# Antibody substitutions against a Fictibacillus sterol carrier protein domain

The site posed a problem of mixed chemistry: a binder had to cover a largely nonpolar surface while accommodating charged side chains and exposed backbone groups. The target was a sterol carrier protein domain-containing protein from Fictibacillus, possibly a single domain of it, and the binder was an antibody Fv. All structures and outcomes were computed, and none was confirmed by experiment.

Target sequence: MARIVDVEGFLKQYPFKAIESPISISVTDEKAEWNNRTYSISQNEIVSKPASEKGMLSMDVQTLTAVLLGSQKPAFLHECGRISGKKEDVLQFEQCITKLPAAFIDFF

Starting design: VH: EVQLVESGGGLVQPGGSLKLSCAASGFTFSDNAVHWVRQASGKGLEWVGRILSWRLGYATAYAASMRGRLTISRDDSKNTAFLQMNSLKSDDTAMYYCVISLGWSKRQWGQGTLVTVSS VL: DIVMTQSPLSLSVTPGEPASISCRSSQSLLLDEEYNFLEWYLQKPGQSPQPLIYLASNRASGVPDRFSGSGSGTDFTLKIIRVEAEDAGTYYCMQSWQLPFTFGQGTRLEIK

A model of the two together, with the target as the first chain:
Amino acid sequence: MARIVDVEGFLKQYPFKAIESPISISVTDEKAEWNNRTYSISQNEIVSKPASEKGMLSMDVQTLTAVLLGSQKPAFLHECGRISGKKEDVLQFEQCITKLPAAFIDFF
Amino acid sequence: EVQLVESGGGLVQPGGSLKLSCAASGFTFSDNAVHWVRQASGKGLEWVGRILSWRLGYATAYAASMRGRLTISRDDSKNTAFLQMNSLKSDDTAMYYCVISLGWSKRQWGQGTLVTVSS
Amino acid sequence: DIVMTQSPLSLSVTPGEPASISCRSSQSLLLDEEYNFLEWYLQKPGQSPQPLIYLASNRASGVPDRFSGSGSGTDFTLKIIRVEAEDAGTYYCMQSWQLPFTFGQGTRLEIK
């Protein structure tokens, strides 16, 4: 199973679709403490903030991996309770997700 | 300068096992995915499997025809990837190449190591 | 699996003349209207495949400028402006959009 070990590094390389307003995501990771942060995602910038600054959305690193690698849609994960946040914010996040080619993750 | 050298090929009987190595130099090996591709004599190229970098937890994937018979691993401290093959069949006879991803769609191939599965 | 179809499967070219090889994928290989995850390789007799083109149109290091790649989405072309004797071999396209990575059948280029 793929698992993002460096969330900030991965987000900085991820080719998000057009982002009309910043999206903030609080990530939890039981194994890699450096991933326990809130990430603000805008068109040209990823800003890492302390976990105490709660984001619009909250999810664990496994859920974030499934979304970014295209295994599961954010809306589905929200219905299952794996993503916390307002439905409109989840849909905004989903619109920014692109399909990653397999070759993208070969070198990031 | 980037170099890849495969080794460990040879003659093995059906049902046998073989472990191939891919030794890399001239770049930061730990950042790169490693793929294995094979080519039977006079035939086309077939992707066999790959292992991702440490950044994605060394996640592996395998071709359906090989699932359950292969293990791909790596030792980043030795700049080496491995292909363990078990339960070999005669139609596994091929040249086996390691292929390192150096970027999006950029790849470096080794020279290959020949595996012959015959009674 | 994405099926890669090359044509022609064999091509005989007089030195100095152009050559063109087509590759079609069963699914789009395009990311962000910009990047096509298609590669071209040349396998000379007795050698491993060597990279020619990455991301559909970029020449790999050391590849002469008589080689060019073009196309987008599902239809791709490799062109050689003036074929030389050293260009003989089998040309493969490969998609790296999804696993398993898949190759075209190969196009054998003969010089004559």

Residues are numbered sequentially along each chain. In the starting model, heavy-chain CDR-H2 lay against the target's N-terminal segment, the light chain covered target Lys99 to Ala103, and heavy-chain His35, Ser101 and Arg107 converged on target Asp106. Each step modified the working design, the best found up to then.

## 1. Heavy-chain L56T and light-chain W97M

With heavy-chain L56T and light-chain W97M, the modelled interface deteriorated. Leu56 in CDR-H2 had nestled against target Ile4, Phe10 and Phe108, whereas threonine made only a backbone hydrogen bond to target Arg3. Methionine in CDR-L3 kept tryptophan's contacts with target Pro101 and Ala102 but lost Lys99. Reduced nonpolar coverage was a plausible cause.

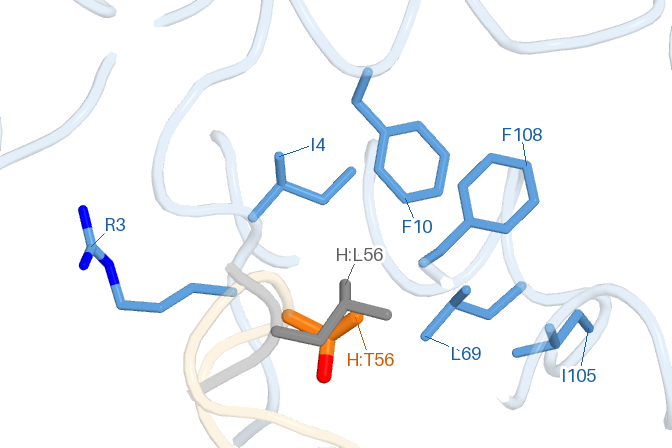
Heavy-chain L56T near target Ile4, Phe10 and Phe108, with the old side chain gray, the new one orange and target residues blue. Throughout, dashed lines are the polar contacts of just the one model drawn; the text goes by what most predictions agree on, which may be fewer bonds.

## 2. Heavy-chain R107H and light-chain L99R

Heavy-chain R107H with light-chain L99R produced a large predicted loss. Arg107 in CDR-H3 had formed a salt bridge with target Asp106, and Leu99 in CDR-L3 had rested on target Ala102. The variant could not be placed reliably, although a charge against alanine's methyl group would be expected to fit poorly.

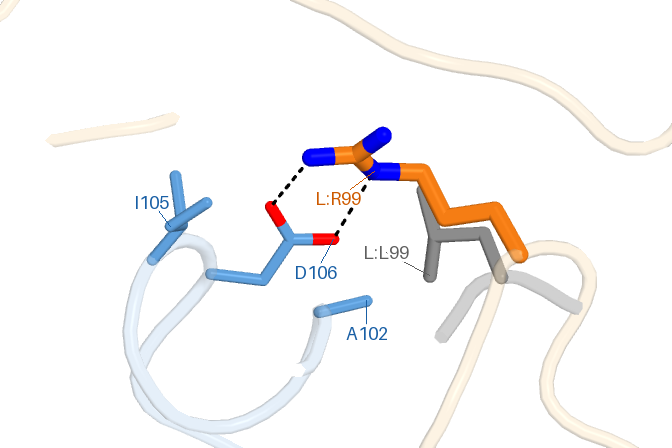
Light-chain L99R beside target Ala102, Ile105 and Asp106.

## 3. Heavy-chain N32I, L56M and G57Y and light-chain L99V

Heavy-chain N32I, L56M and G57Y, together with light-chain L99V, were predicted to be harmful. Both leucines had supplied nonpolar packing, while Asn32 had only grazed target Asp106, and Gly57 target Arg3 and Val5. No dependable binding geometry emerged, leaving the cause unresolved.

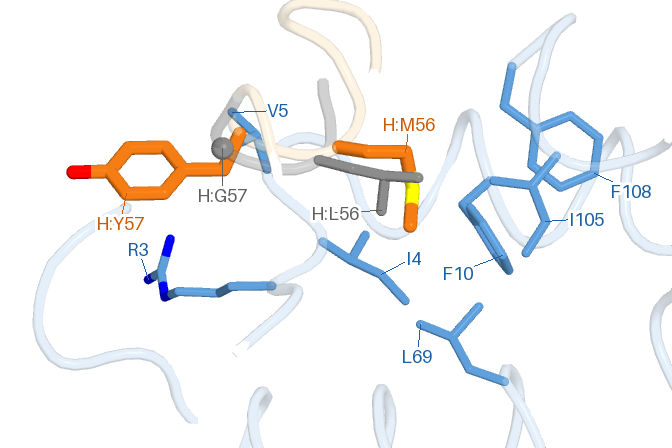
Heavy-chain L56M and G57Y near target Arg3, Ile4, Val5 and Phe10.

## 4. Heavy-chain H35N, G57V and R107N and light-chain Q98Y

Combining heavy-chain H35N, G57V and R107N with light-chain Q98Y was predicted to diminish binding sharply. His35 and Arg107 had both been polar partners of target Asp106, whereas Gly57 and Gln98 had been peripheral. Shorter asparagines may have failed to reach the carboxylate, but the variant's placement was too uncertain to tell.

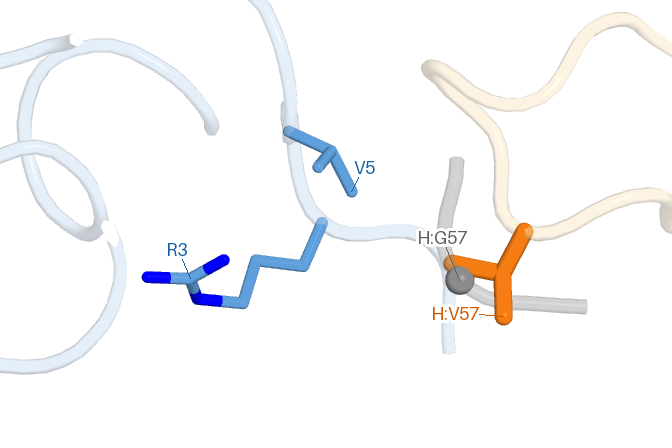
Heavy-chain G57V beside target Arg3 and Val5.

## 5. Heavy-chain S101P and light-chain L31F

Heavy-chain S101P and light-chain L31F brought a predicted gain and entered the working design. In CDR-H3, proline exchanged serine's hydrogen bond to target Asp106 for packing against Asp106 and Phe107. In CDR-L1, phenylalanine kept leucine's contact with target Pro101 and extended to Thr98. Either ring, or both, may have helped by covering more surface.

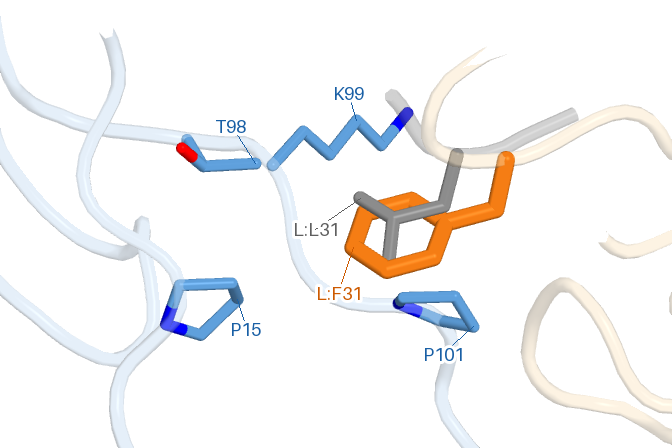
Light-chain L31F near target Pro15, Thr98, Lys99 and Pro101.

## 6. Heavy-chain L56V and P101L

The modelled interface deteriorated markedly after heavy-chain L56V and P101L. Valine lost leucine's packing on target Ile4, Phe10 and Phe108, along with a backbone hydrogen bond to Arg3. Leu101 still touched target Phe107 but no longer Asp106. Both substitutions were nonpolar, suggesting that shape mattered as well as hydrophobicity.

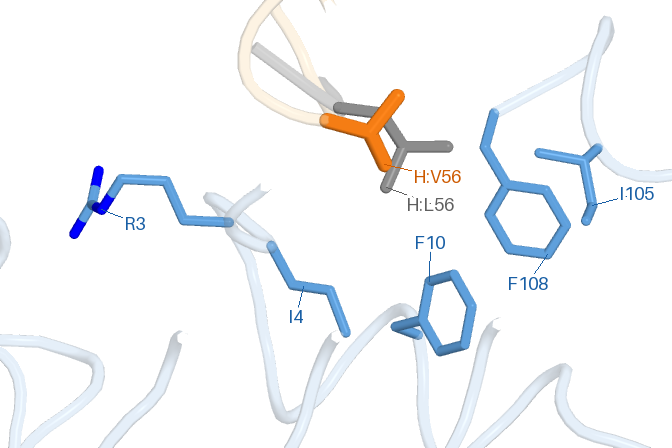
Heavy-chain L56V near target Arg3, Ile4, Phe10 and Phe108.

## 7. Heavy-chain R50G and P101E

A predicted loss followed heavy-chain R50G and P101E. Glutamate gave up proline's contact with target Phe107 and brought a negative charge close to Asp106, which was probably repulsive. Glycine removed an arginine that had lain at the edge of the same aspartate. Packing on target Ala103 and Phe108 also receded.

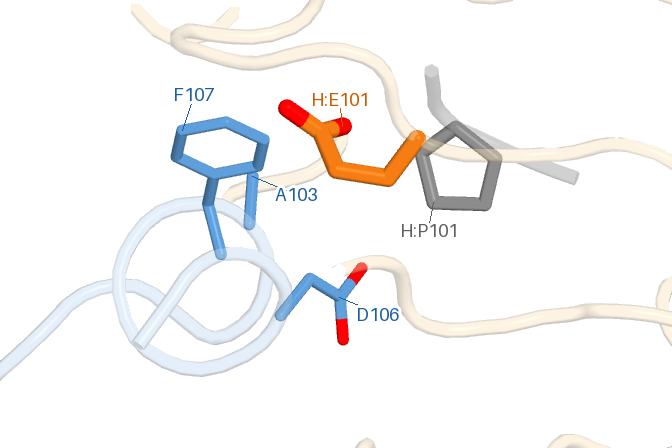
Heavy-chain P101E beside target Ala103, Asp106 and Phe107.

## 8. Heavy-chain P101S and W104P and light-chain E33K and W97F

Heavy-chain P101S and W104P with light-chain E33K and W97F were predicted to be very harmful. Heavy-chain Trp104 had covered target Ala103, Phe104 and Phe107, of which proline retained only Phe107. Ser101 regained its hydrogen bond to target Asp106, although heavy-chain His35 stopped packing there. Light-chain Phe97 preserved tryptophan's contacts, and position 33 made no stable contact with either charge. No single substitution could be blamed.

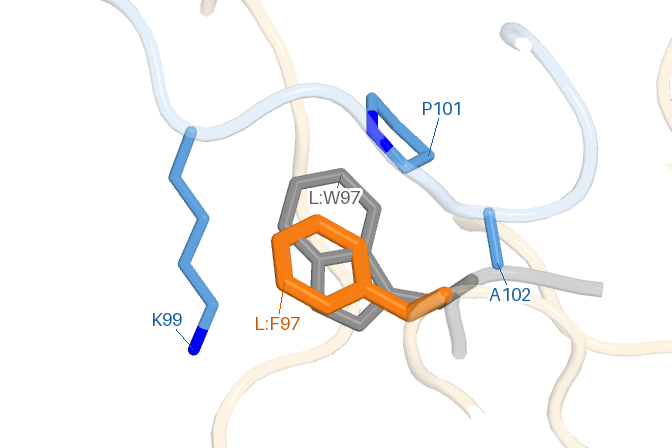
Light-chain W97F beside target Lys99, Pro101 and Ala102.

## 9. Heavy-chain L52Y and W104P

Heavy-chain L52Y and W104P were predicted to boost binding and were carried forward. Tyrosine in CDR-H2 packed on target Ile105, as leucine had, while proline replaced tryptophan's broad coverage with a glancing contact on target Phe107. Heavy-chain Arg107 lost its salt bridge, and Leu56 its contact with target Phe108. The contacts did not explain the gain, though tyrosine may have fitted Ile105 better.

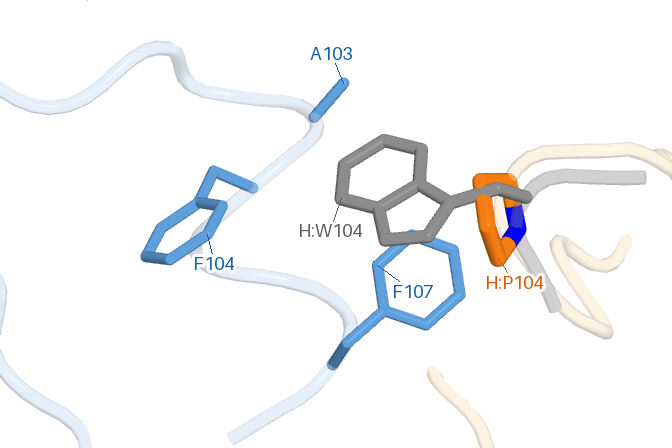
Heavy-chain W104P near target Ala103, Phe104 and Phe107.

## 10. Heavy-chain Y52L and light-chain W97F

Heavy-chain Y52L with light-chain W97F gave a large predicted loss. Both residues kept their predecessors' partners: target Ile105 for Leu52, and target Lys99, Pro101 and Ala102 for Phe97. The salt bridge to target Asp106 even returned, as did contacts with Phe108. The loss was thus unexplained by contacts, but was consistent with a preference for the larger aromatic residue at one or both positions.

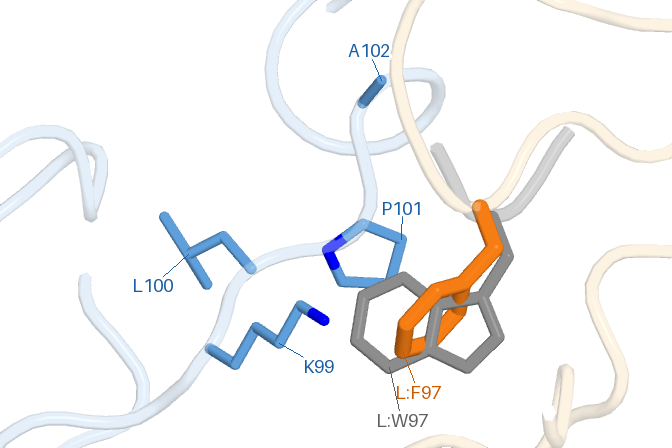
Light-chain W97F against target Lys99, Leu100, Pro101 and Ala102.

## 11. Heavy-chain L56I and G57R

Heavy-chain L56I and G57R were predicted to diminish binding greatly. Isoleucine touched target Ala2 instead of Ile4 and Phe10, and the backbone hydrogen bond to Arg3 disappeared. Arginine pressed against target Arg3, which glycine had merely skirted. Displaced packing and repulsion between positive charges could each have contributed.

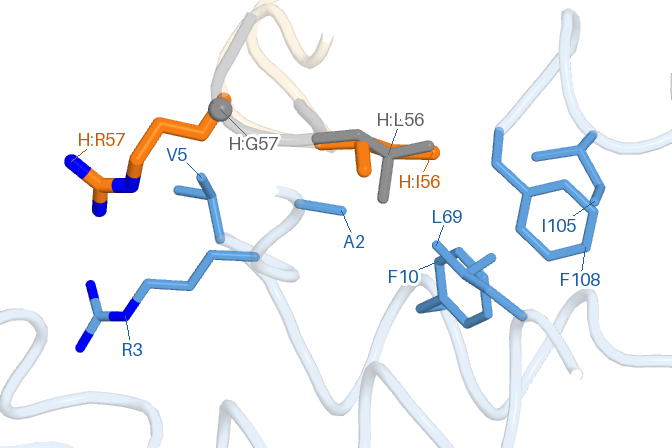
Heavy-chain L56I and G57R near target Ala2, Arg3, Val5 and Phe10.

## 12. Heavy-chain A59V and G103M and light-chain F31Q and W97L

Heavy-chain A59V and G103M plus light-chain F31Q and W97L led to a steep predicted loss, with no credible model of the complex. Ala59 had sat against target Ala2, and Gly103 at the margin of target Phe107. The light-chain aromatics had together covered target Thr98 to Pro101, so their removal may have stripped useful packing.

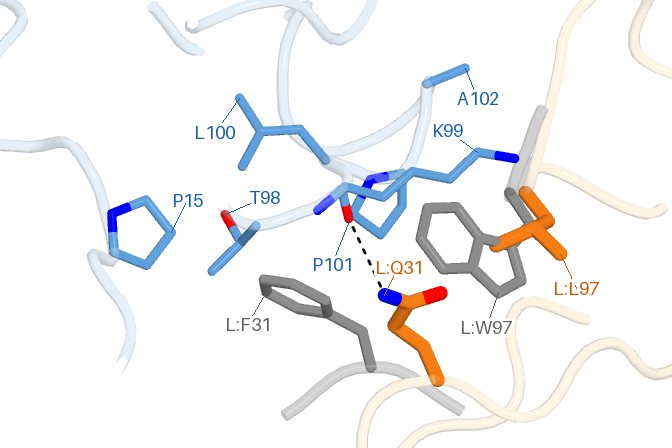
Light-chain F31Q and W97L near target Thr98, Lys99, Leu100 and Pro101.

## 13. Heavy-chain L56S and light-chain F31V

The pairing of heavy-chain L56S and light-chain F31V was predicted to be highly harmful, and its binding orientation remained uncertain. Leu56 had contacted target Ile4 and Phe10, and Phe31 target Thr98, Leu100 and Pro101. Smaller side chains probably left these separate patches poorly covered.

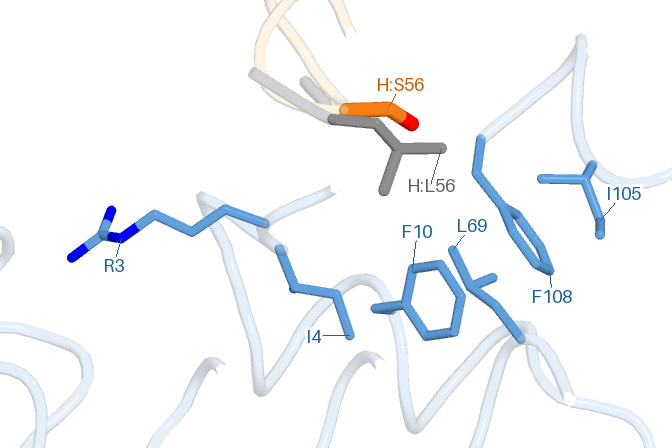
Heavy-chain L56S, with the variant superimposed on the earlier design's pose, near target Ile4, Phe10 and Leu69.

## 14. Heavy-chain A33S, G57A and P104F and light-chain Q98E

With heavy-chain A33S, G57A and P104F and light-chain Q98E, the modelled interface improved, and all four joined the working design. Serine in CDR-H1 added a hydrogen bond to target Asp106, where alanine had only packed. Heavy-chain Phe104 restored aromatic contact with target Phe104 and Phe107, while Ala57 and Glu98 remained peripheral. The new contacts may have outweighed the loss of heavy-chain Leu56's backbone hydrogen bond and light-chain Phe101's contact with target Ala102.

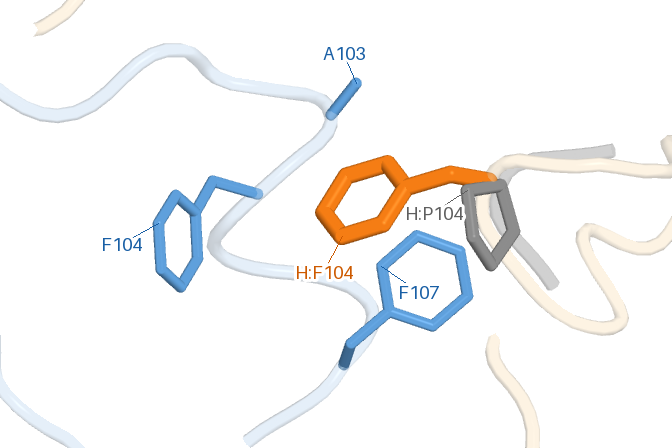
Heavy-chain P104F beside target Ala103, Phe104 and Phe107.

## 15. Heavy-chain L56G and light-chain F37L

A large predicted loss accompanied heavy-chain L56G and light-chain F37L. Leu56 had packed on target Ile4, and Phe37 in CDR-L1 on target Pro101 and Ala103. The variant could not be positioned with confidence, perhaps because both substitutions removed nonpolar bulk.

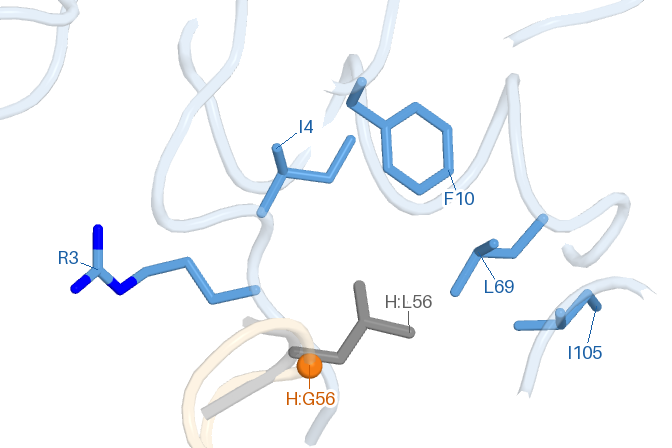
Heavy-chain L56G, with the variant overlaid on the earlier design's pose, near target Arg3, Ile4 and Phe10.

## 16. Heavy-chain H35Y and A59L and light-chain F37V and E98D

Heavy-chain H35Y and A59L with light-chain F37V and E98D made the modelled interface deteriorate severely. Tyr35 kept a hydrogen bond to target Asp106, and Asp98 gained a salt bridge with target Lys99. However, Leu59 lost alanine's close contact with target Ala2, and Val37 traded target Ala103 for Phe104. Poorer fit at these small target residues may have outweighed the additions.

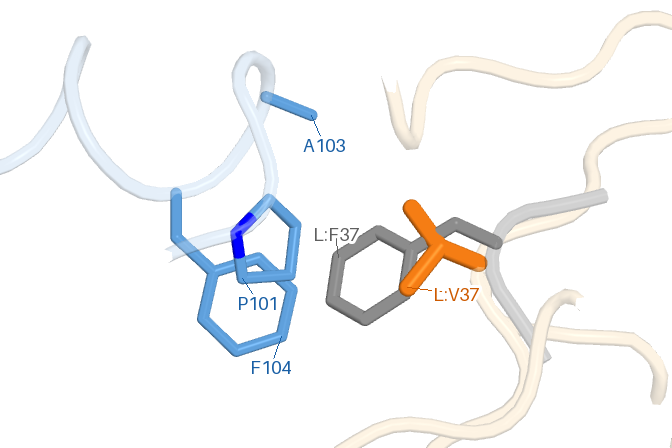
Light-chain F37V near target Pro101, Ala103 and Phe104.

## 17. Heavy-chain F104W and light-chain F37W

Heavy-chain F104W and light-chain F37W were predicted to be harmless but offered no clear advantage, and were not retained. Both tryptophans preserved the phenylalanines' contacts, and Trp37 also reached target Phe104. These positions appeared to tolerate larger aromatic rings.

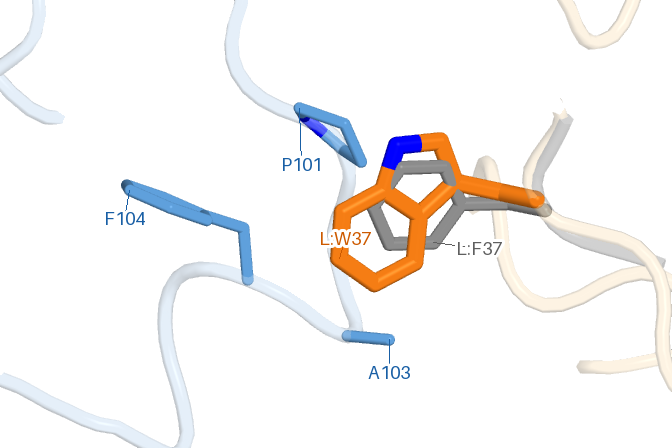
Light-chain F37W against target Pro101, Ala103 and Phe104.

## 18. Heavy-chain L56Y and light-chain S96D

Heavy-chain L56Y and light-chain S96D were predicted to diminish binding substantially. Tyrosine extended beyond target Ile4 to Phe10, Ile105 and Phe108, hydrogen-bonding to the Phe108 backbone. Aspartate in CDR-L3 kept serine's backbone hydrogen bond to target Ala103 and packed against that residue. The richer contacts did not account for the loss, although burying a carboxylate beside alanine may have been costly.

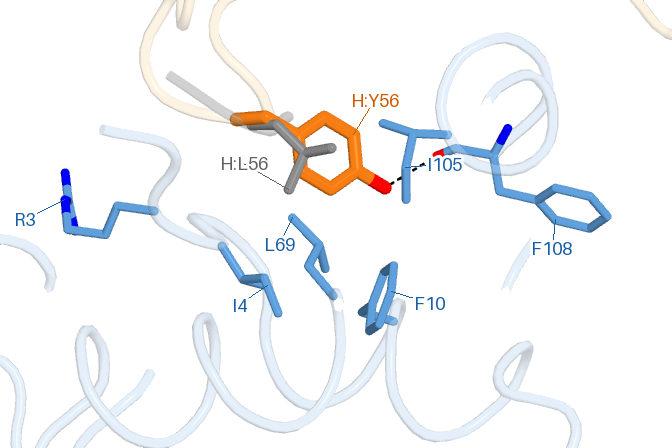
Heavy-chain L56Y near target Ile4, Phe10, Ile105 and Phe108.

## Final design and preferences of the site

The best design came from step 14 and carried heavy-chain A33S, L52Y, G57A, S101P and W104F and light-chain L31F and Q98E. Its interface was modelled with confidence and represented a large predicted gain over the start.

Final design: VH: EVQLVESGGGLVQPGGSLKLSCAASGFTFSDNSVHWVRQASGKGLEWVGRIYSWRLAYATAYAASMRGRLTISRDDSKNTAFLQMNSLKSDDTAMYYCVIPLGFSKRQWGQGTLVTVSS VL: DIVMTQSPLSLSVTPGEPASISCRSSQSLLFDEEYNFLEWYLQKPGQSPQPLIYLASNRASGVPDRFSGSGSGTDFTLKIIRVEAEDAGTYYCMQSWELPFTFGQGTRLEIK

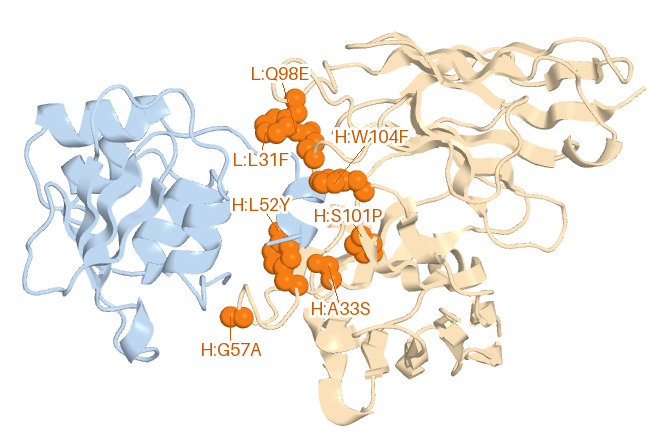
The final complex, with the target pale blue, the binder pale orange and side chains differing from the start shown as orange spheres.

Because substitutions were always tested in groups, individual preferences remained inferences. The predictions favored aromatic coverage of target Thr98 to Phe107, supplied by light-chain Phe31, Phe37, Trp97 and Phe101 and heavy-chain Tyr52 and Phe104, with proline at heavy-chain 101. Light-chain Leu99 covered target Ala102, and CDR-L3 formed backbone hydrogen bonds to target Ala102 and Ala103. Target Asp106 was well served by hydrogen bonds from heavy-chain Ser33 and His35, while its salt bridge proved dispensable.

At the target's N-terminus, the predictions favored heavy-chain Trp54 and Arg55 along Val5, small residues at heavy-chain 57 and 59, and leucine at heavy-chain 56, where every replacement accompanied a predicted loss. They disfavored shrinking the light-chain aromatics, placing like charges beside target Arg3 or Asp106, and setting charged side chains against target Ala102 or Ala103.